Nanobody variants against a cyanobacterial DOMON domain-containing protein

The target is a DOMON domain-containing protein from Cyanophyceae, or possibly one domain of it. The site spans a short helix, neighbouring strands and the loops beside them.

Target sequence: MAKKVVGIHLVCRQRLRVEELGNGKFKSGHWKIAESSANTAQYLALHESKNQPSYKQGIIEKWERSSERPDRIIFYVKATDEQKEWVGGGTGEKGYLWSDE

Starting nanobody (VHH): QVQLQESGGGLVQPGGSLRLSCAASGFSISYYLLSWVRQAPGEGREWVSAIIVVVGITYYADSVKGRFTIARDNVKNTLYLLMDSLKSDDTAVYYCARRDLMESLLPVYSIWGQGTQVTVSS

The predicted pose of the binder on its target:
Amino acid sequence: MAKKVVGIHLVCRQRLRVEELGNGKFKSGHWKIAESSANTAQYLALHESKNQPSYKQGIIEKWERSSERPDRIIFYVKATDEQKEWVGGGTGEKGYLWSDE
Amino acid sequence: QVQLQESGGGLVQPGGSLRLSCAASGFSISYYLLSWVRQAPGEGREWVSAIIVVVGITYYADSVKGRFTIARDNVKNTLYLLMDSLKSDDTAVYYCARRDLMESLLPVYSIWGQGTQVTVSS
């Protein structure tokens, strides 16, 4: 079974890694996320904490490598309205929704 | 063979309604972002609606919000676009498209249906 990341959930406190771009779009970086995960992820959800639903979420339109921190990436996202509950059982501040395929 | 096939287009008066269907074969729609895209004569493509099926995350262009509803039926492996309060500006060929799960920096849509014509005319 070849699983792929469909969704990425991140703890993003105080909106410190969110920049509004207008037209219902935002960017969020500089995240340490594997390229294989970034390439298949369809949505991003940003949470103040794992115990709260996302305050910012949407459809990933593209990503790029951070020039400031080359091991990190920046997501470009079309915002959507539906808040998402946290996904993932680990102790870290990243959570992934995986496909069954 | 991965395929999408649209149906349900037609001629309708302003204020009317249509339901478009997009039957998928060769893959499960569950974990993909699927989009409805329209193109009027002489115009570029407009992404009018999208859904990430497994989580129900939806997008609507401002031009169709409140009038169009994207829906899916996982059993029939089919995507729908319910169009209400149609206007002449909605006249276009409507396509469904699947976003690739790609190892690239930009989203790519390599799987498209043939399109179905919607004409809104008095």

Numbering is sequential along each chain and follows no antibody scheme. All structures and outcomes here come from a prediction model, and real binding may differ.

At the start, the binder's CDR2 lays I52, V55 and I57 against target Y43, and Y59 against target K78. In CDR1, L33 meets target I59, while Y31 reaches target V6, S99 and D100. CDR3 runs past target N39 and along the target strand from I60 to W63. Each step edits the working design, the best binder so far, and is compared with it.

Step 1. I52N+Y59F is predicted to weaken binding greatly. Before these CDR2 edits, I52 rests against target Q42 and Y43, and Y59 against target K78. The variant cannot be placed reliably, so its contacts are unknown. A polar amide may suit the pocket at 52 poorly, but the lost tyrosine hydroxyl could also matter.

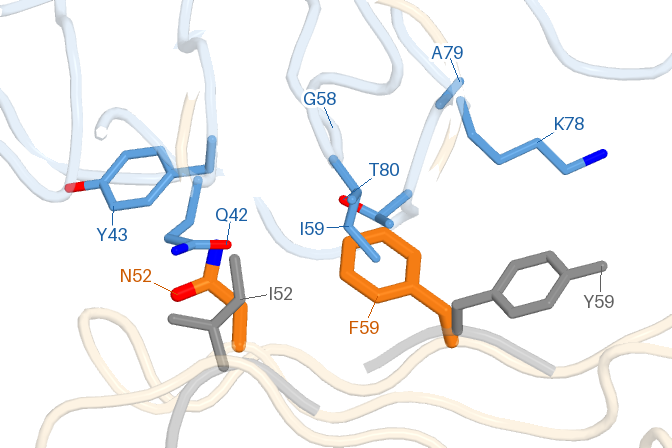
I52N+Y59F laid onto the earlier design's pose, with old side chains gray, new ones orange, and target residues including Q42, Y43 and K78 blue. Here and below, any dashes link polar atoms that lie close in one sampled model; the text follows the consensus of the predictions, so the two can differ.

Step 2. I52L+Y59R comes out behind in the prediction. No dependable pose shows what becomes of the contacts with target Q42, Y43 and K78. Leucine stays hydrophobic but branches differently, and arginine would bring positive charge near the target lysine; either could be the cost.

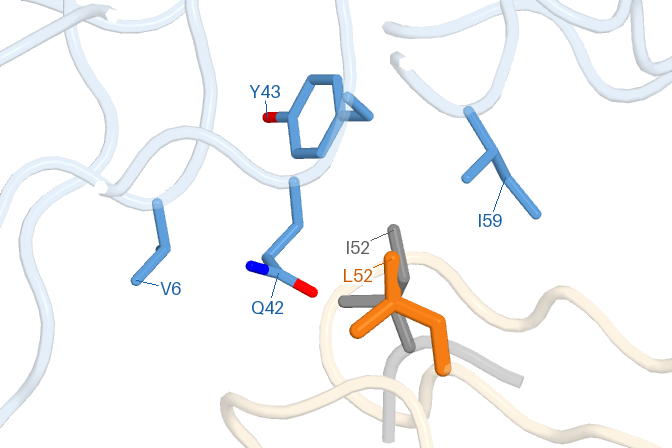
I52L beside target V6, Q42, Y43 and I59.

Step 3. With L33A, the modelled interaction gets much weaker. The CDR1 leucine lies against target I59, and with alanine the binder's placement becomes uncertain. Since this edit stands alone, it suggests that a methyl group is too little to fill this hydrophobic position.

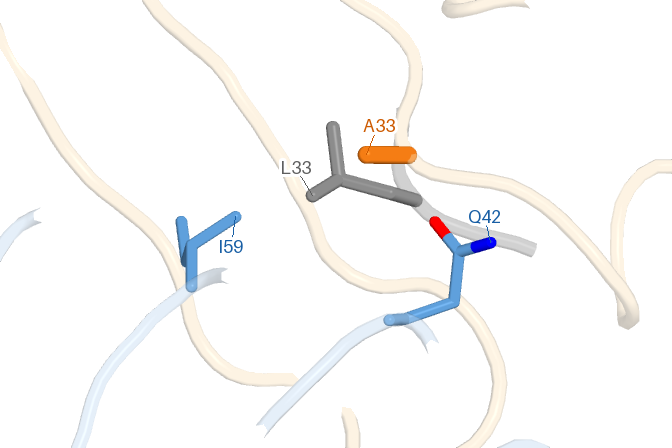
L33A with target Q42 and I59.

Step 4. L105G is predicted to strengthen binding greatly, and the variant becomes the working design. In CDR3, leucine's packing against target W63 gives way to a hydrogen bond between the two backbones. Removing the side chain probably lets the loop settle closer to the strand. Binder L33 gains a backbone hydrogen bond to target Q42, while binder Y32 and I57 reach target K4 and I59, respectively. Binder R99 loses its bond to target Q42, and P107 its packing with target E61.

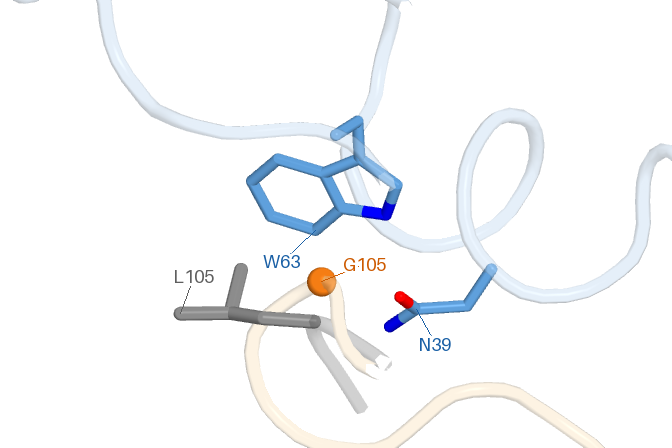
L105G with target N39 and W63.

Step 5. Y31N+I52V comes out ahead in the prediction, and both edits are carried forward. Y31 lay against target V6, S99 and D100, hydrogen bonding to the last; N31 instead bonds through its backbone to target Q42. V52 keeps target Q42 and Y43 and adds I59. Binder L33 now also leans on target Q42, though the new Y32 and I57 contacts go. Smaller side chains may seat the loops better, but the credit cannot be divided.

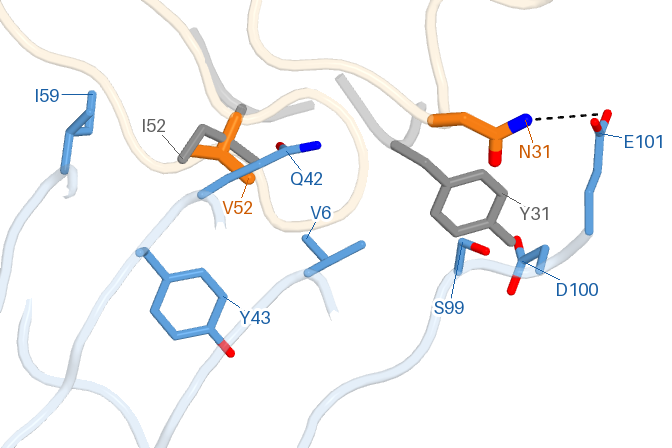
Y31N+I52V among target V6, Q42, Y43, I59, S99 and D100.

Step 6. The V55F+G105K variant is predicted to bind far more weakly. In the working design, CDR2's V55 sits against target Y43 and G105 bonds to the backbone of target W63. Both edits add bulk, so crowding is plausible, although the pose is too uncertain to show it.

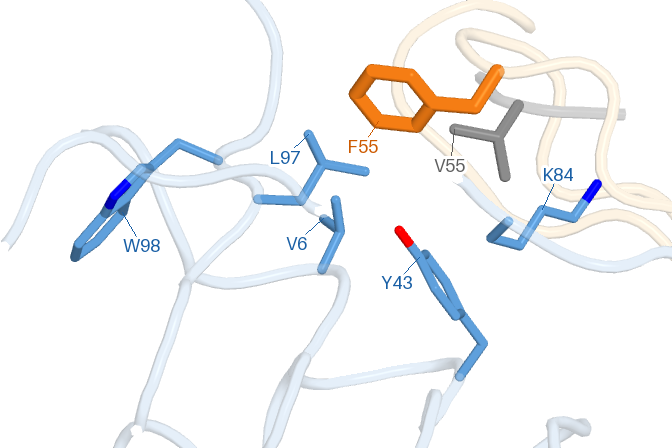
V55F near target V6, Y43, K84 and L97.

Step 7. L33T+G105L falls far behind in the prediction. Threonine offers less hydrophobic surface where L33 met target Q42 and I59, and leucine restores the side chain whose removal allowed the bond to target W63. Both may contribute, but there is no trustworthy pose to inspect.

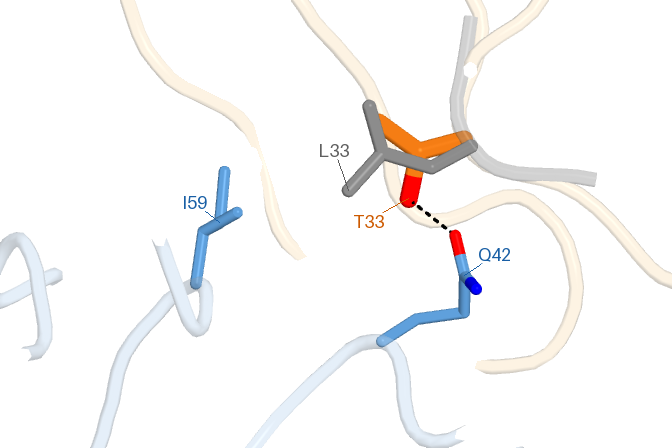
L33T with target Q42 and I59.

Step 8. N31Q+G105E makes the modelled interaction much weaker. Q31 keeps the backbone hydrogen bond to target Q42 and also bonds to target K4. E105, however, loses the bond to target W63 and only grazes target K62, which makes 105 the likelier source of the loss.

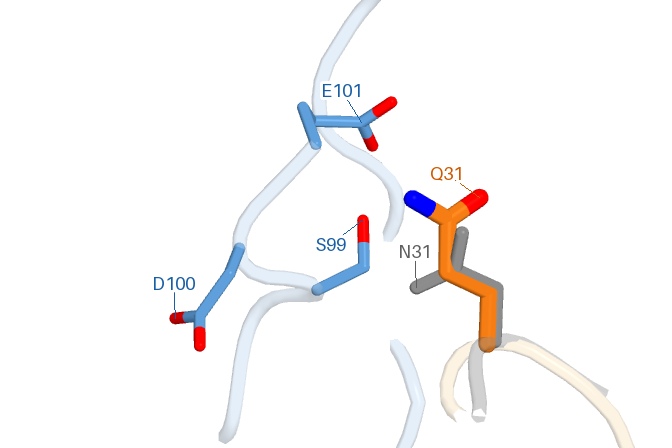
N31Q beside target S99, D100 and E101.

Step 9. L33N+G105S is predicted to weaken binding sharply. The model cannot settle where this variant sits. Asparagine puts a polar group where leucine covered target I59, and even a small serine may hinder the approach to target W63, though the two effects cannot be separated.

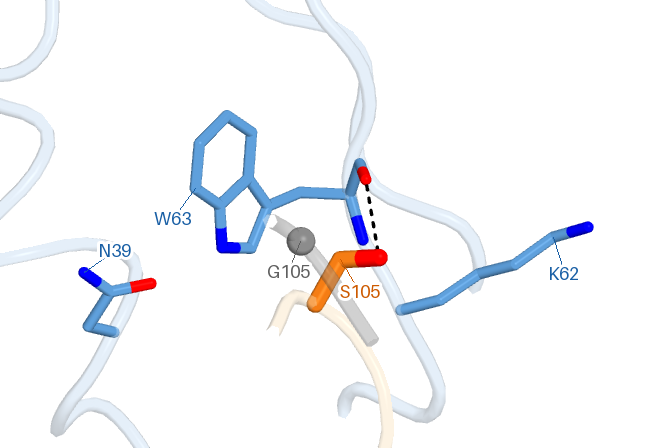
G105S with target N39, K62 and W63.

Step 10. With A50V+G105V, the binder is predicted to bind more weakly. In CDR2, V50 turns a marginal contact with target I59 into proper packing, but binder L33 and V52 both lose that residue. V105 lies against target W63 without the backbone bond, and binder M102 loses its packing with target N39. The added hydrophobic contacts seem to displace more useful ones.

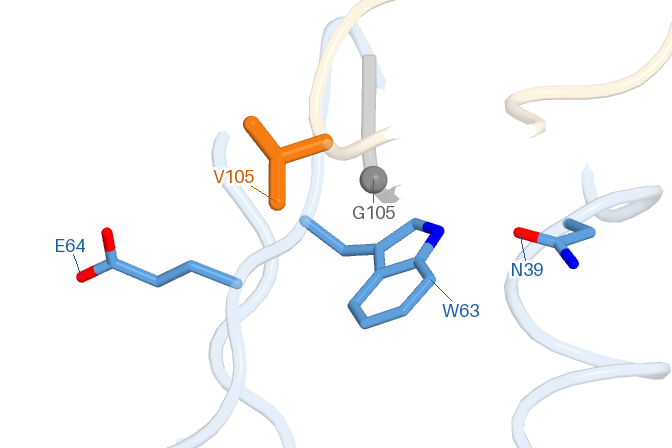
G105V with target N39, W63 and E64.

Step 11. N31R+P107N comes out behind in the prediction. R31 keeps the bond to target Q42 and adds one to the backbone of target D100. In CDR3, where proline only brushed the target, N107 rests on target E61 and bonds to its backbone. Binder L101 loses target T40, but the contacts do not clearly explain the result.

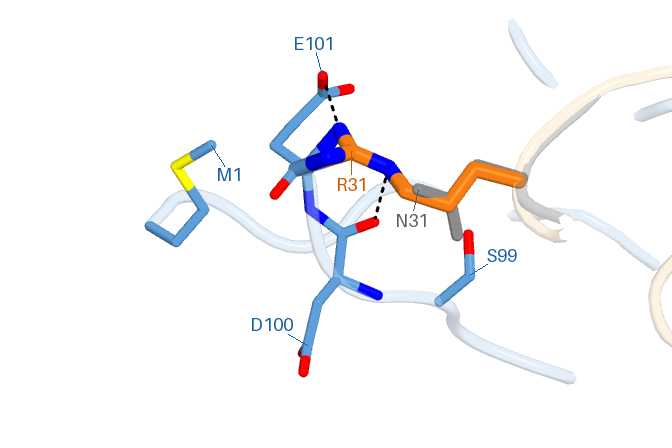
N31R near target M1, S99, D100 and E101.

Step 12. The modelled interaction gets far weaker with R99N+P107T. CDR3's R99 had hydrogen bonded to the backbone of target A41 and I60, whereas P107 made little contact. Asparagine is probably too short to make that bridge, and losing proline may loosen the loop. The variant's own placement is unresolved.

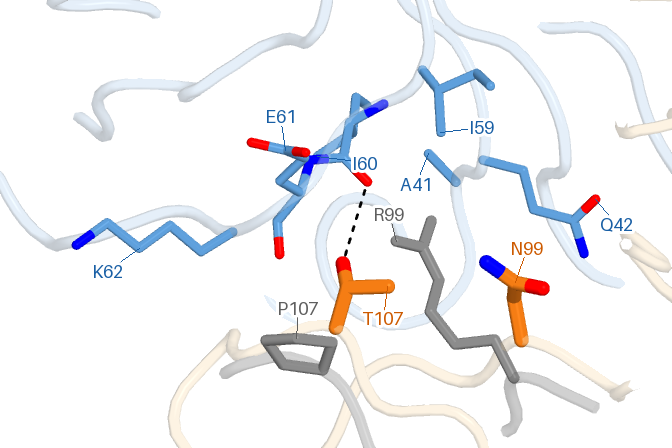
R99N+P107T with target A41, Q42 and I59 through K62.

Step 13. G105L alone is predicted to weaken binding greatly. The backbone bond to target W63 disappears, and leucine merely skims target E61 through E64. Binder V52 also loses target Y43 and I59, and M102 its packing with target N39. This mirrors step 4 and suggests that bulk here disturbs the fit well beyond CDR3.

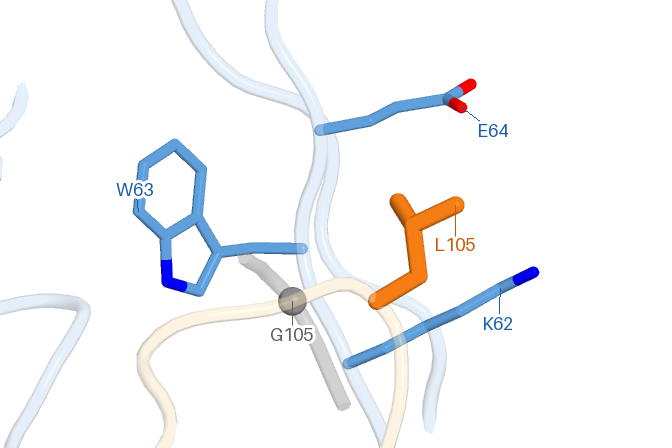
G105L near target K62, W63 and E64, with the old binder laid onto the new pose.

Step 14. N31Y+G105P ends up far behind in the prediction. Y31 spreads over target V6 and S99 through E101, but binder positions 31 and 33 both lose their backbone bonds to target Q42, and M102 its bond to target N39. P105 touches target W63 and keeps the backbone bond, so that bond alone is evidently not enough.

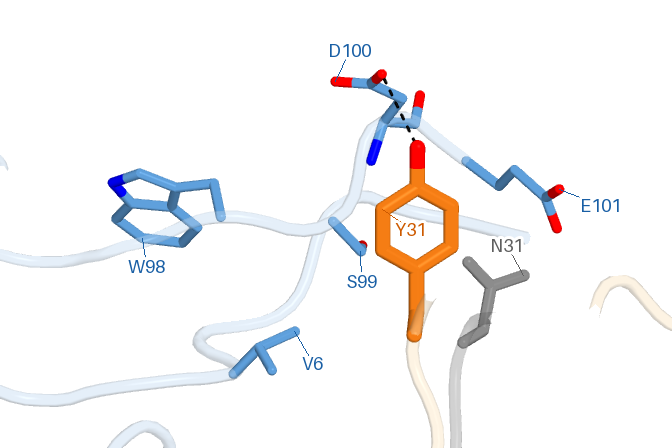
N31Y with target V6 and W98 through E101.

Step 15. The N31L+A50S variant is predicted to bind more weakly. L31 keeps the backbone bond to target Q42 and also bonds to target K4, while S50, like alanine, hardly reaches target I59. These contacts leave the loss unexplained.

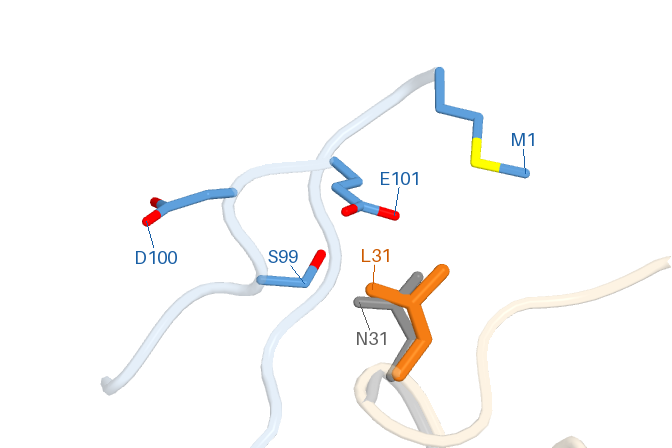
N31L near target M1, S99, D100 and E101.

Step 16. N31D+L101P leaves predicted binding about the same, and the working design stays as it is. D31 retains the backbone bond to target Q42, and CDR3's P101 rests on target T40 as leucine did. Aspartate's close resemblance in shape to asparagine may be why it is tolerated.

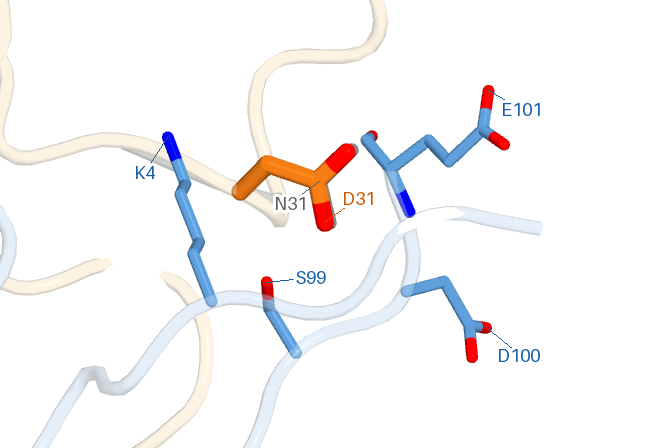
N31D near target K4, S99, D100 and E101.

Step 17. With N31W+P107K, the modelled interaction gets much weaker. W31 covers target V6, S99 and D100 and bonds through its backbone to target K4, while K107 stays peripheral. Binder R99 gains bonds to target Q42, but positions 31 and 33 lose theirs, as in step 14. A large ring may pull CDR1 away from that glutamine.

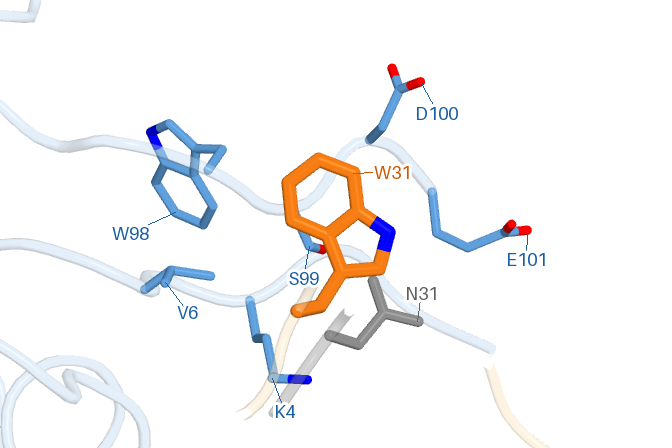
N31W among target K4, V6, S99 and D100.

Step 18. G56N+L101K is predicted to strengthen binding, and both edits are kept. In CDR2, N56 remains at the fringe of target E82, and K101 rests on target T40 as leucine did. Elsewhere, binder N31 gains a hydrogen bond to target S99 and contact with target D100, while L33 loses target I59 and V52 loses target Y43. A small shift in seating may be responsible, since the edited residues' own contacts do not explain the gain.

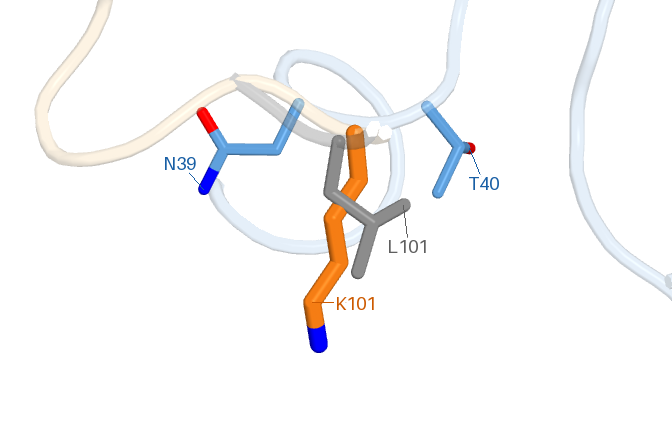
L101K beside target N39 and T40.

The best design overall is the one from step 18, carrying Y31N+I52V+G56N+L101K+L105G. It is predicted to bind far more tightly than the start, and its interface is modelled with confidence.

Final sequence: QVQLQESGGGLVQPGGSLRLSCAASGFSISNYLLSWVRQAPGEGREWVSAIVVVVNITYYADSVKGRFTIARDNVKNTLYLLMDSLKSDDTAVYYCARRDKMESGLPVYSIWGQGTQVTVSS

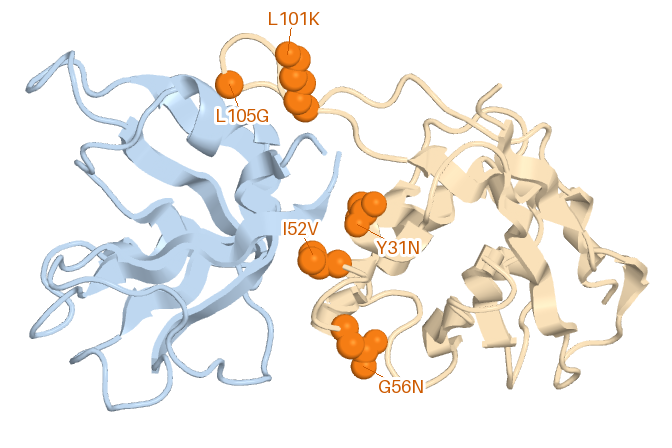
The final complex, with the target pale blue, the binder pale orange and side chains that differ from the start as orange spheres.

The predictions favor a binder that brings its backbone close to this target. In CDR3, G105 and M102 pair with the backbones of target W63 and N39, respectively. Glycine at 105 is the clearest preference: every variant replacing it falls behind, although only leucine is tested alone. The long R99 side chain bridges the backbone of target A41 and I60 and looks worth keeping. Binder position 101 is more permissive, with leucine, proline and lysine all reaching target T40.

In CDR1, the predictions favor a compact polar residue at 31 and leucine at 33, both bonding through their backbones to target Q42. CDR2 supplies the hydrophobic surface, with V52, V55 and I57 together covering target Y43 and I59, and Y59 lying against target K78. The choices to avoid are a bulky side chain at 105 and alanine at 33, and, on the less certain evidence of paired edits, aromatic rings at 31 or 55, polar residues at 33 or 52, and a short side chain at 99.